Side-chain choices in a minibinder for L-fuconolactonase

The target is L-fuconolactonase, or possibly one domain of it. Its site is a histidine-rich pocket bordered by loops and short helices that carry both charged and nonpolar side chains.

Target sequence: MMKIDAHQHFWRYDAAAYPWMSADMQVLKRDWLPDDLRPLLEVQRIDACIAVQARASEAETDFLLMLATQYPWIAGVVGWIDLRAGDIEHRLARWLEAPALAGFRHQIQDEADVAAFVGDARFRRGLRLLQRQQLTYDILVFAHQIEAIVPLCRDMDQHWLVLDHLGKPRVRARDHDEWRRAVTPLAAMPHVLCKVSGLVTEAMDAAGELHSDDLRQYLDTALELFGPSRLMFGSDWPVCLLATSYARTAALIESWSARLARAERDALWCGTAQRAYSIG

The binder has 63 residues, forming two helices and a C-terminal tail.

Starting sequence: MTNEEFLEKTASLTGQVNETSDAIKANEDNGLAGLNEGLEIKLAALKQQYLDVLKETHPFPVF

This is the structural model for those sequences.
Amino acid sequence: MMKIDAHQHFWRYDAAAYPWMSADMQVLKRDWLPDDLRPLLEVQRIDACIAVQARASEAETDFLLMLATQYPWIAGVVGWIDLRAGDIEHRLARWLEAPALAGFRHQIQDEADVAAFVGDARFRRGLRLLQRQQLTYDILVFAHQIEAIVPLCRDMDQHWLVLDHLGKPRVRARDHDEWRRAVTPLAAMPHVLCKVSGLVTEAMDAAGELHSDDLRQYLDTALELFGPSRLMFGSDWPVCLLATSYARTAALIESWSARLARAERDALWCGTAQRAYSIG
Amino acid sequence: MTNEEFLEKTASLTGQVNETSDAIKANEDNGLAGLNEGLEIKLAALKQQYLDVLKETHPFPVF
Repeated sequence: MMKIDAHQHFWRYDAAAYPWMSADMQVLKRDWLPDDLRPLLEVQRIDACIAVQARASEAETDFLLMLATQYPWIAGVVGWIDLRAGDIEHRLARWLEAPALAGFRHQIQDEADVAAFVGDARFRRGLRLLQRQQLTYDILVFAHQIEAIVPLCRDMDQHWLVLDHLGKPRVRARDHDEWRRAVTPLAAMPHVLCKVSGLVTEAMDAAGELHSDDLRQYLDTALELFGPSRLMFGSDWPVCLLATSYARTAALIESWSARLARAERDALWCGTAQRAYSIG
Repeated sequence: MTNEEFLEKTASLTGQVNETSDAIKANEDNGLAGLNEGLEIKLAALKQQYLDVLKETHPFPVF
């Protein structure tokens, strides 16, 4: 069975380009490129990945698409575009013929007023344009911001929306009840898919201990609410290295999903991502 | 900080960002954009405070 890592990043490190990498993130402050990932994928028997933007720049889209021309196992690119640009059609046209272009994302999590940002008519027009082009949009928010994006997700139902990282619950703070309430309306929308990704960094405490029982509770709830055909695995590599190795990140999800039926595991590890990003 | 403290702090900062943004827009709509320099500085500071709260409670990025 083909397996896909639906969420990971590449970069050529430059402190000015990636200001979010703080002093305590030294492992991230180097180039992380396809040759670094390939042996890790081989060990885990993962056949392809989706490369996702790590900075809000069109240069990031150009960079990731260039990598995908060189490394065919980069099956899709989730780039960045300013959906609020007055000339959005012209900007988008630059990439529409790139075979690997699968979608876009913005760091909505960094917007101090998420409701205002996603309620902006220019943003909504841009997102409708993406959906008419059958391009997927990843939604990157923290759990406390999920309620603010529910109206957007309800209205933008003409193509897939992908909630990244379960909506980033505060696993360490045990916000399970609040997070469940916030994500339940999204789970009721069949065009909303969800990445099972980024969880090790949310479950690691300041002392470096992984709260695996708490994490499992969130995974079980996501499975209950979305179902296996609307979930997809992502490593969030190399960011996961702040918490643990690629191998241990993948093994956590492999172990958790081992009780699922074969078709359900095939969806989680492959089929959902194929639908979301129009892959092979 | 506790989850309750986090939610209170982020809600307060979001409200202040919204109020400041509304004031900037009102000045623009009334032909008074020349009054916005102080408000723009305040808005940038509020946004940075919001990001600082996020970083404190989510010290490891998830991207």

All structures and outcomes here are a model's predictions, untested by experiment. Each round edits the incumbent, meaning the best design so far, and edited positions always belong to the binder.

Q: Round 1 makes Leu51Glu/Phe63Trp, in the second helix and at the tail's tip. What happens?

A: Predicted affinity falls. Leu51 lies against target Asp110, while Phe63 sits in the pocket against target His9, Trp20, Ala54 and Gln107. The variant cannot be placed reliably, so charge repulsion at 51 and crowding at 63 are only possibilities.

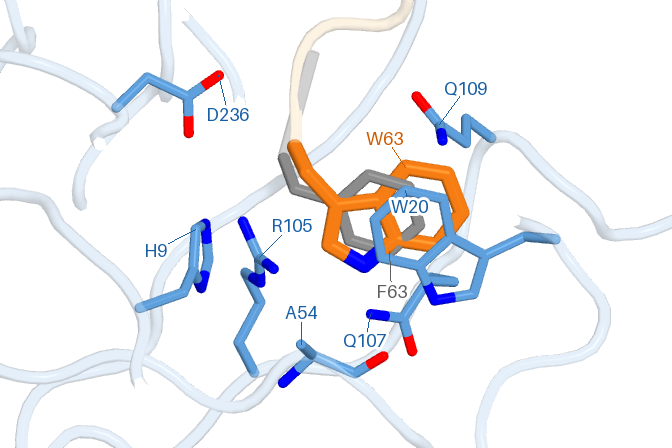
Phe63Trp, with the old side chain gray, the new one orange and target residues, including His9, Trp20 and Arg105, blue. Only one of the repeated predictions is pictured each time, with dashes for its possible hydrogen bonds; a bond that most other predictions lack is treated as absent in the text.

Q: How does the tail edit Pro61Lys fare in round 2?

A: It is inferior by the score. Pro61 nestles against target Trp20, Met25 and Leu242. A flexible, charged lysine may suit that nonpolar patch poorly, though the model offers no dependable arrangement to inspect.

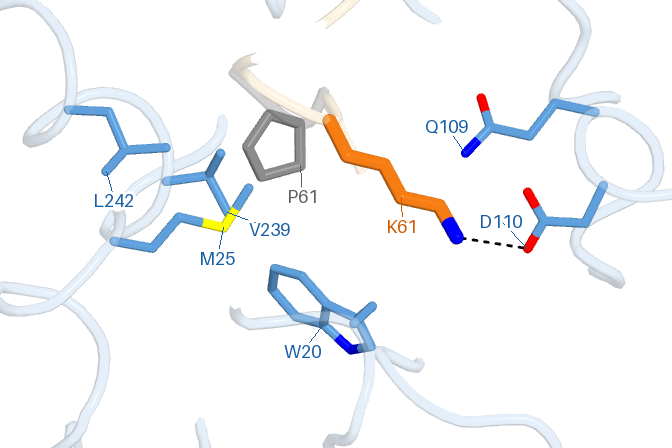
Pro61Lys with target Trp20, Met25 and Leu242.

Q: Round 3 puts Asn18Arg in the first helix. What follows?

A: Predicted affinity rises sharply, and this becomes the incumbent. A hydrogen bond to target Asp113 gives way to a salt bridge, suggesting that opposite charges pay off here. Binder Thr57 also gains contact with target Arg170.

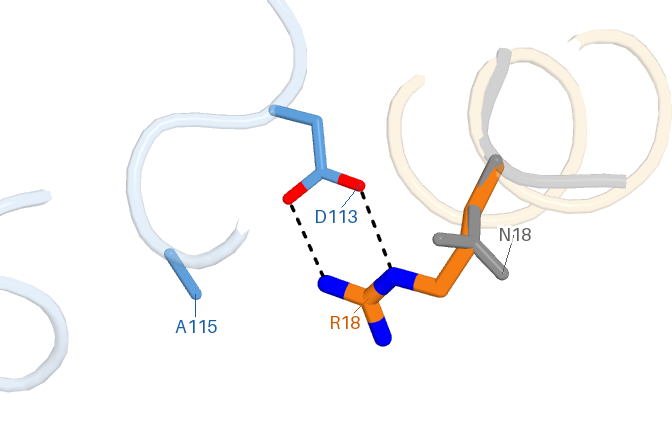
Asn18Arg with target Asp113 and Ala115.

Q: What does Asn3Glu/Phe6Asp, early in the first helix, do in round 4?

A: The variant is far inferior by the score. Asn3's hydrogen bonds to target Arg170 and Glu178 disappear, and Glu3 sits near the like charge of target Asp175. Asp6 forms a salt bridge with Arg170 but gives up the ring's packing against that residue and target His144. The bridge apparently cannot cover these costs.

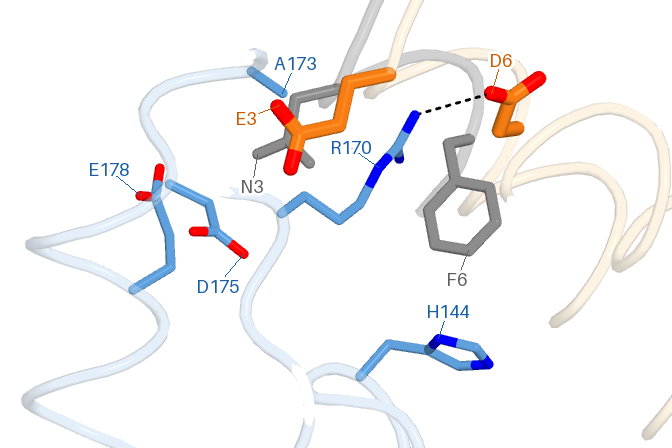
Asn3Glu/Phe6Asp with target His144, Arg170, Asp175 and Glu178.

Q: And Asn3Glu/Phe6Leu in round 5?

A: Predicted affinity falls steeply. Leu6 keeps both of the ring's partners, and Glu3 forms a salt bridge with target Arg170 while remaining close to target Asp175. The shared glutamate is the natural suspect, although neither round isolates it.

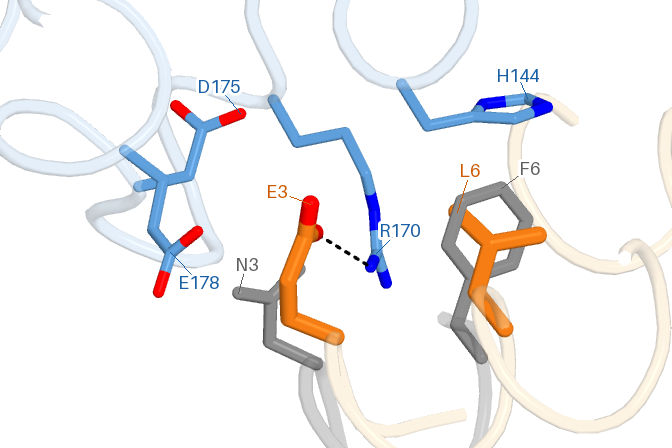
Asn3Glu/Phe6Leu with target His144, Arg170, Asp175 and Glu178.

Q: Round 6 changes the end of the tail with Val62Ser/Phe63Ile. How does it compare?

A: It is superior by the score, and both edits are carried forward. Ser62 keeps the backbone hydrogen bond to target Lys168 and adds one to target Glu202. Ile63 trades packing against target Gln107 for Val239, retaining backbone bonds to target His7, Arg105, His165 and Asp236 while losing that to His9. Binder Phe60 gains a backbone bond to target Thr201. Smaller side chains may let the tail settle more favorably, but the credit belongs to the pair.

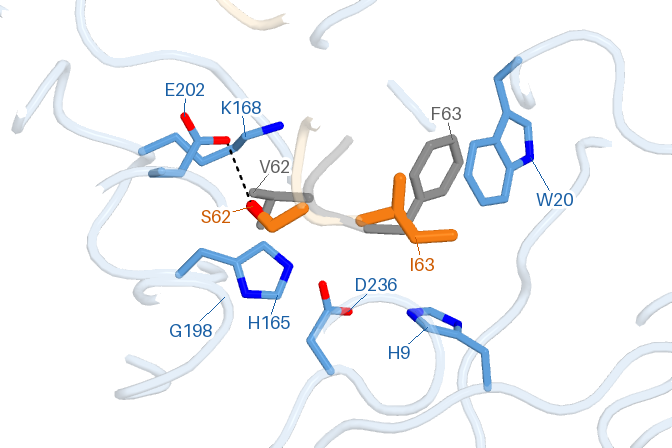
Val62Ser/Phe63Ile with target His9, Trp20, His165, Lys168 and Glu202.

Q: What comes of Pro59Val, earlier in the tail, in round 7?

A: Predicted affinity falls. Neither side chain does more than graze the target, but binder Tyr50 loses its hydrogen bond to target His144, and binder His58 leaves target Phe142. Proline's rigidity may help position other residues.

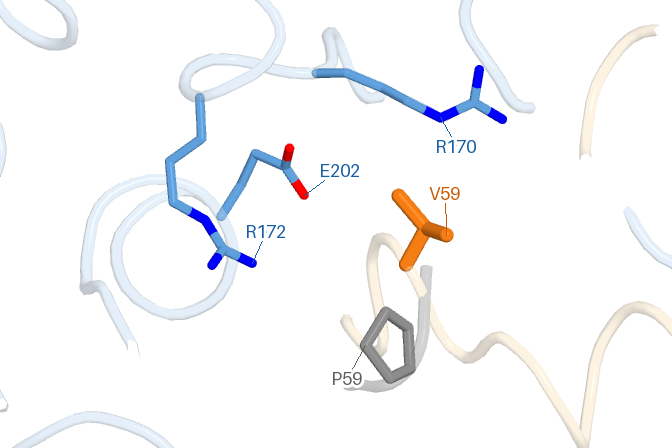
Pro59Val with target Arg170, Arg172 and Glu202.

Q: Round 8 tries Gly15Ala in the first helix. What is the result?

A: Predicted affinity is essentially level, and the incumbent stays. Neither residue makes lasting contact with the target, which probably explains the indifference.

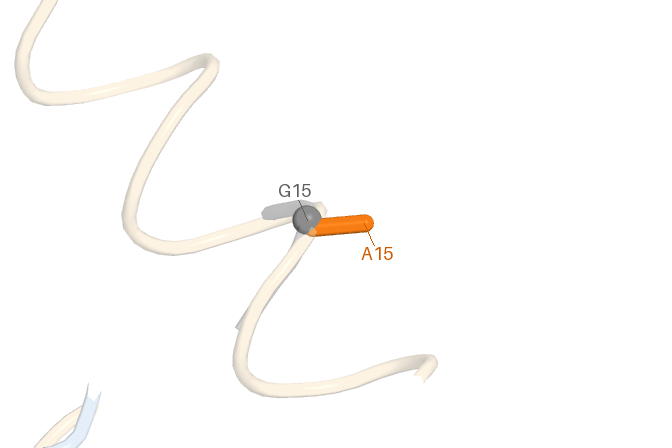
Gly15Ala, with no target residue near enough to draw.

Q: How does Leu51His, in the second helix, do in round 9?

A: By the score it is far inferior. Leucine's packing against target Asp110 is replaced by a hydrogen bond to that residue's backbone. This exchange alone does not explain so large a drop.

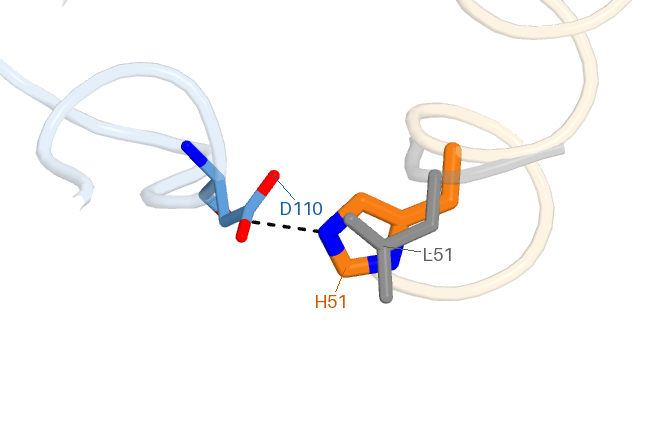
Leu51His with target Asp110.

Q: Round 10 makes Phe60Val in the tail. What happens?

A: Predicted affinity falls. Valine still touches target Thr201 and Leu242, but loses the contact with target Asp24 and the backbone hydrogen bond to Thr201. It may be too short for this surface.

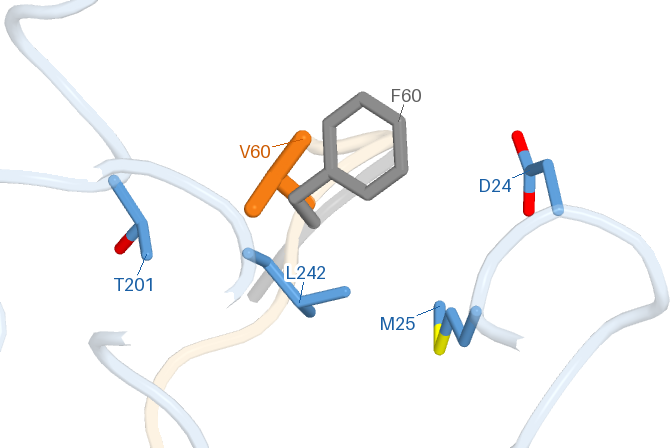
Phe60Val with target Asp24, Thr201 and Leu242.

Q: What does Phe6Leu/Pro61Tyr, in the first helix and tail, bring in round 11?

A: The pair is inferior by the score. Leu6 retains target His144 and Arg170. Where proline touches only target Met25, Tyr61 also reaches target Trp20, Gln109 and Phe142 and hydrogen-bonds to Asp110. However, binder Phe60 loses its bond to target Thr201, and binder Ser62 leaves target His165. The ring may displace the tail, though Leu6 could share the blame.

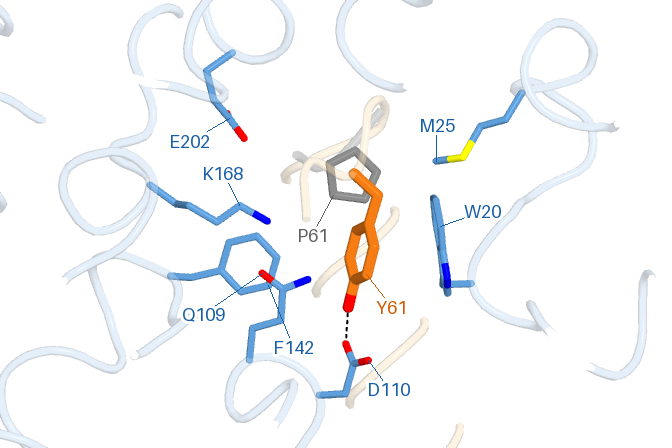
Pro61Tyr with target Trp20, Met25, Asp110 and Phe142.

Q: Round 12 places Arg18Asp in the first helix. How does it compare?

A: Predicted affinity falls a long way. The salt bridge to target Asp113 becomes a meeting of negative charges, supporting the inference that charge governs this position.

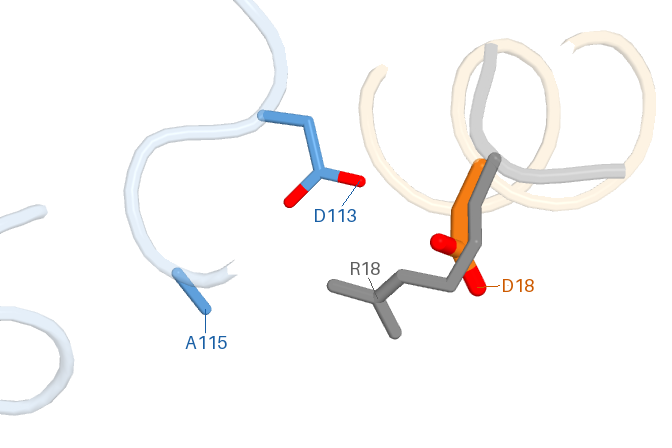
Arg18Asp with target Asp113 and Ala115.

Q: Round 13 spreads Leu7Arg/Leu51His/Leu54Val/Thr57Ala across both helices. What follows?

A: Predicted affinity rises, and all four edits enter the incumbent. Arg7 forms a salt bridge with target Glu178, which leucine only brushes. Val54 keeps target Phe142 and adds His144, while Ala57 rests against target Arg170 as threonine does. His51 bonds to the backbone of target Asp110, just as in round 9, where it is very costly alone. Its companions presumably offset or remove that cost, with the new bridge a plausible but unproven contributor.

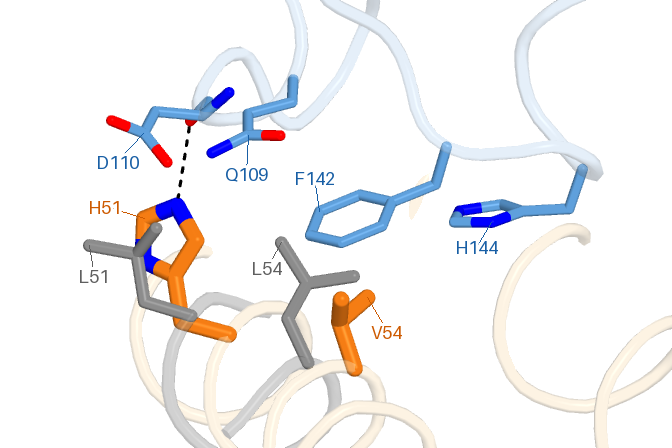
Leu51His/Leu54Val with target Gln109, Asp110, Phe142 and His144.

Q: How does Thr14Ile/Val17Trp, midway along the first helix, fare in round 14?

A: It is inferior by the score. Isoleucine lacks the hydroxyl with which Thr14 bonds to the backbone of target Ala112, and hardly reaches that residue. Trp17 keeps valine's contact with Ala112 and adds target Asp113. The lost bond may outweigh the added packing.

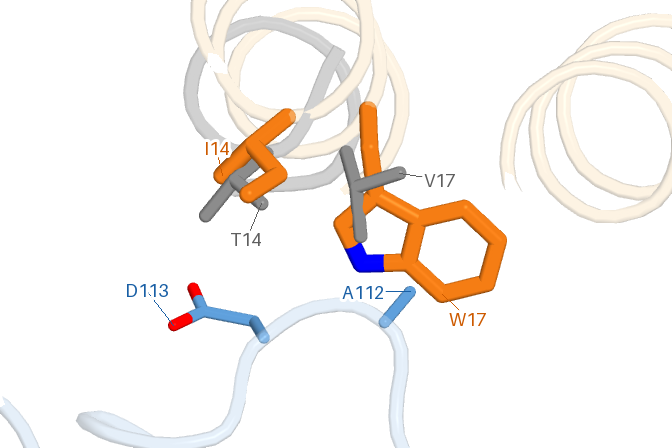
Thr14Ile/Val17Trp with target Ala112 and Asp113.

Q: Round 15 combines Phe6Leu/Arg18Glu/Ser62Leu/Ile63Ser in the first helix and tail. What is the result?

A: Predicted affinity falls heavily. Leu6 keeps the ring's partners, but Glu18 forfeits the salt bridge to target Asp113. Leu62 only skims the pocket, losing the bonds to target Lys168 and Gly198. Ser63 loses isoleucine's packing and holds backbone bonds only to target His9 and Arg105. Any of these losses could contribute.

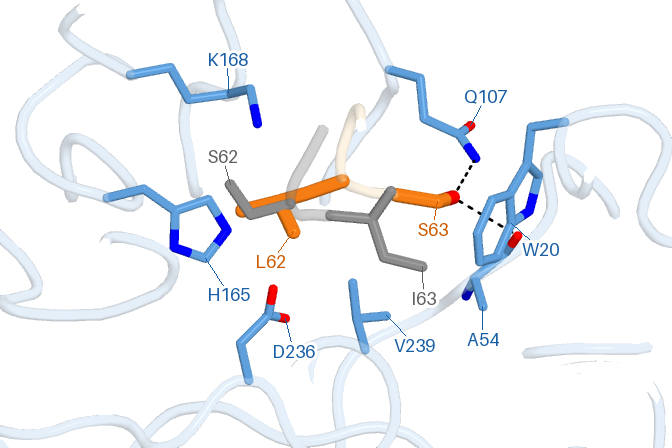
Ser62Leu/Ile63Ser with target Trp20, His165, Lys168 and Asp236.

Q: What does the tail edit Phe60Leu do in round 16?

A: It is about even by the score, so Phe60 stays. Leucine keeps packing against target Thr201 and Met204 but leaves Asp24 and Leu242. Binder Pro61 takes over the Leu242 contact and the backbone bond to Thr201, which may compensate.

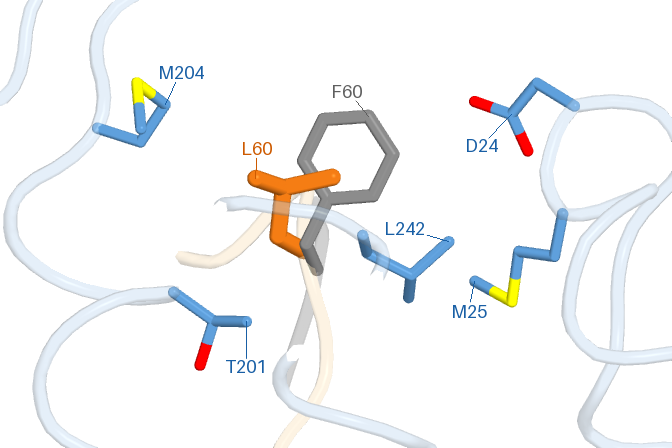
Phe60Leu with target Asp24, Thr201, Met204 and Leu242.

Q: Round 17 makes Lys55His in the second helix. What happens?

A: Predicted affinity scarcely moves, and the edit is not kept. Lysine's hydrogen bond to target Ser22 vanishes with nothing steady in its place, so it seems to contribute little.

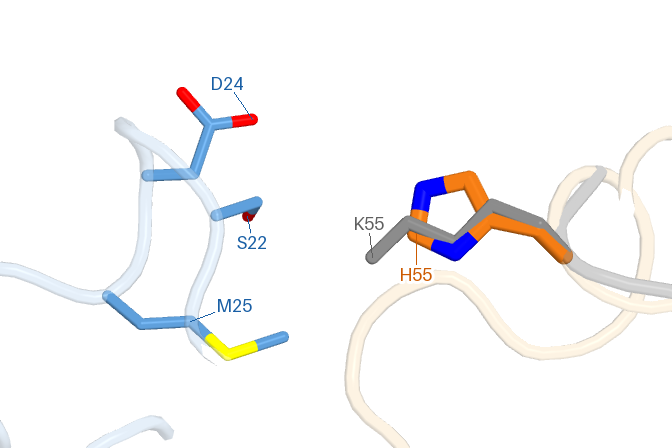
Lys55His with target Ser22, Asp24 and Met25.

The best design overall comes from round 13. It carries Leu7Arg/Asn18Arg/Leu51His/Leu54Val/Thr57Ala/Val62Ser/Phe63Ile, has a confidently modelled interface and stands far above the start in predicted affinity.

Final sequence: MTNEEFREKTASLTGQVRETSDAIKANEDNGLAGLNEGLEIKLAALKQQYHDVVKEAHPFPSI

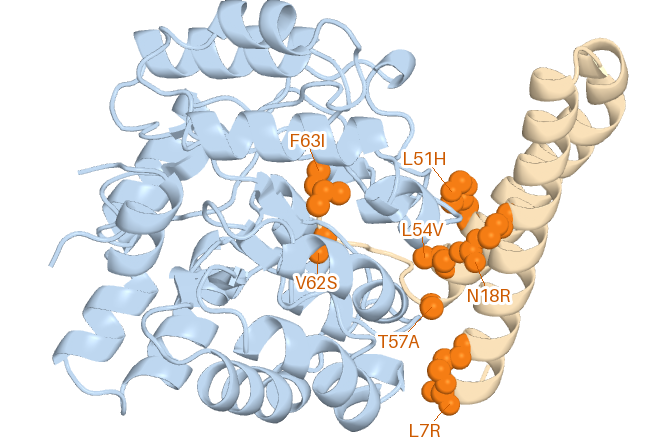
The whole final complex, with the target pale blue, the binder pale orange and side chains that differ from the start as orange spheres.

Along the helices, the predictions most clearly favor a positive side chain at binder position 18, facing target Asp113. With less certainty, since the evidence comes from combined edits, they favor neutral hydrogen-bonding residues at 3 and 14, phenylalanine at 6 and arginine at 7, opposite target Glu178. Binder Tyr50 and His58 also carry contacts but are never varied.

In the tail, the predictions favor prolines at 59 and 61, a sizeable nonpolar residue such as phenylalanine or leucine at 60, and a small serine at 62 paired with a nonpolar isoleucine at 63, whose backbones hydrogen-bond into the pocket. They argue against an acid at 18 and probably at 3, valine at 60, and histidine at 51 as a lone edit.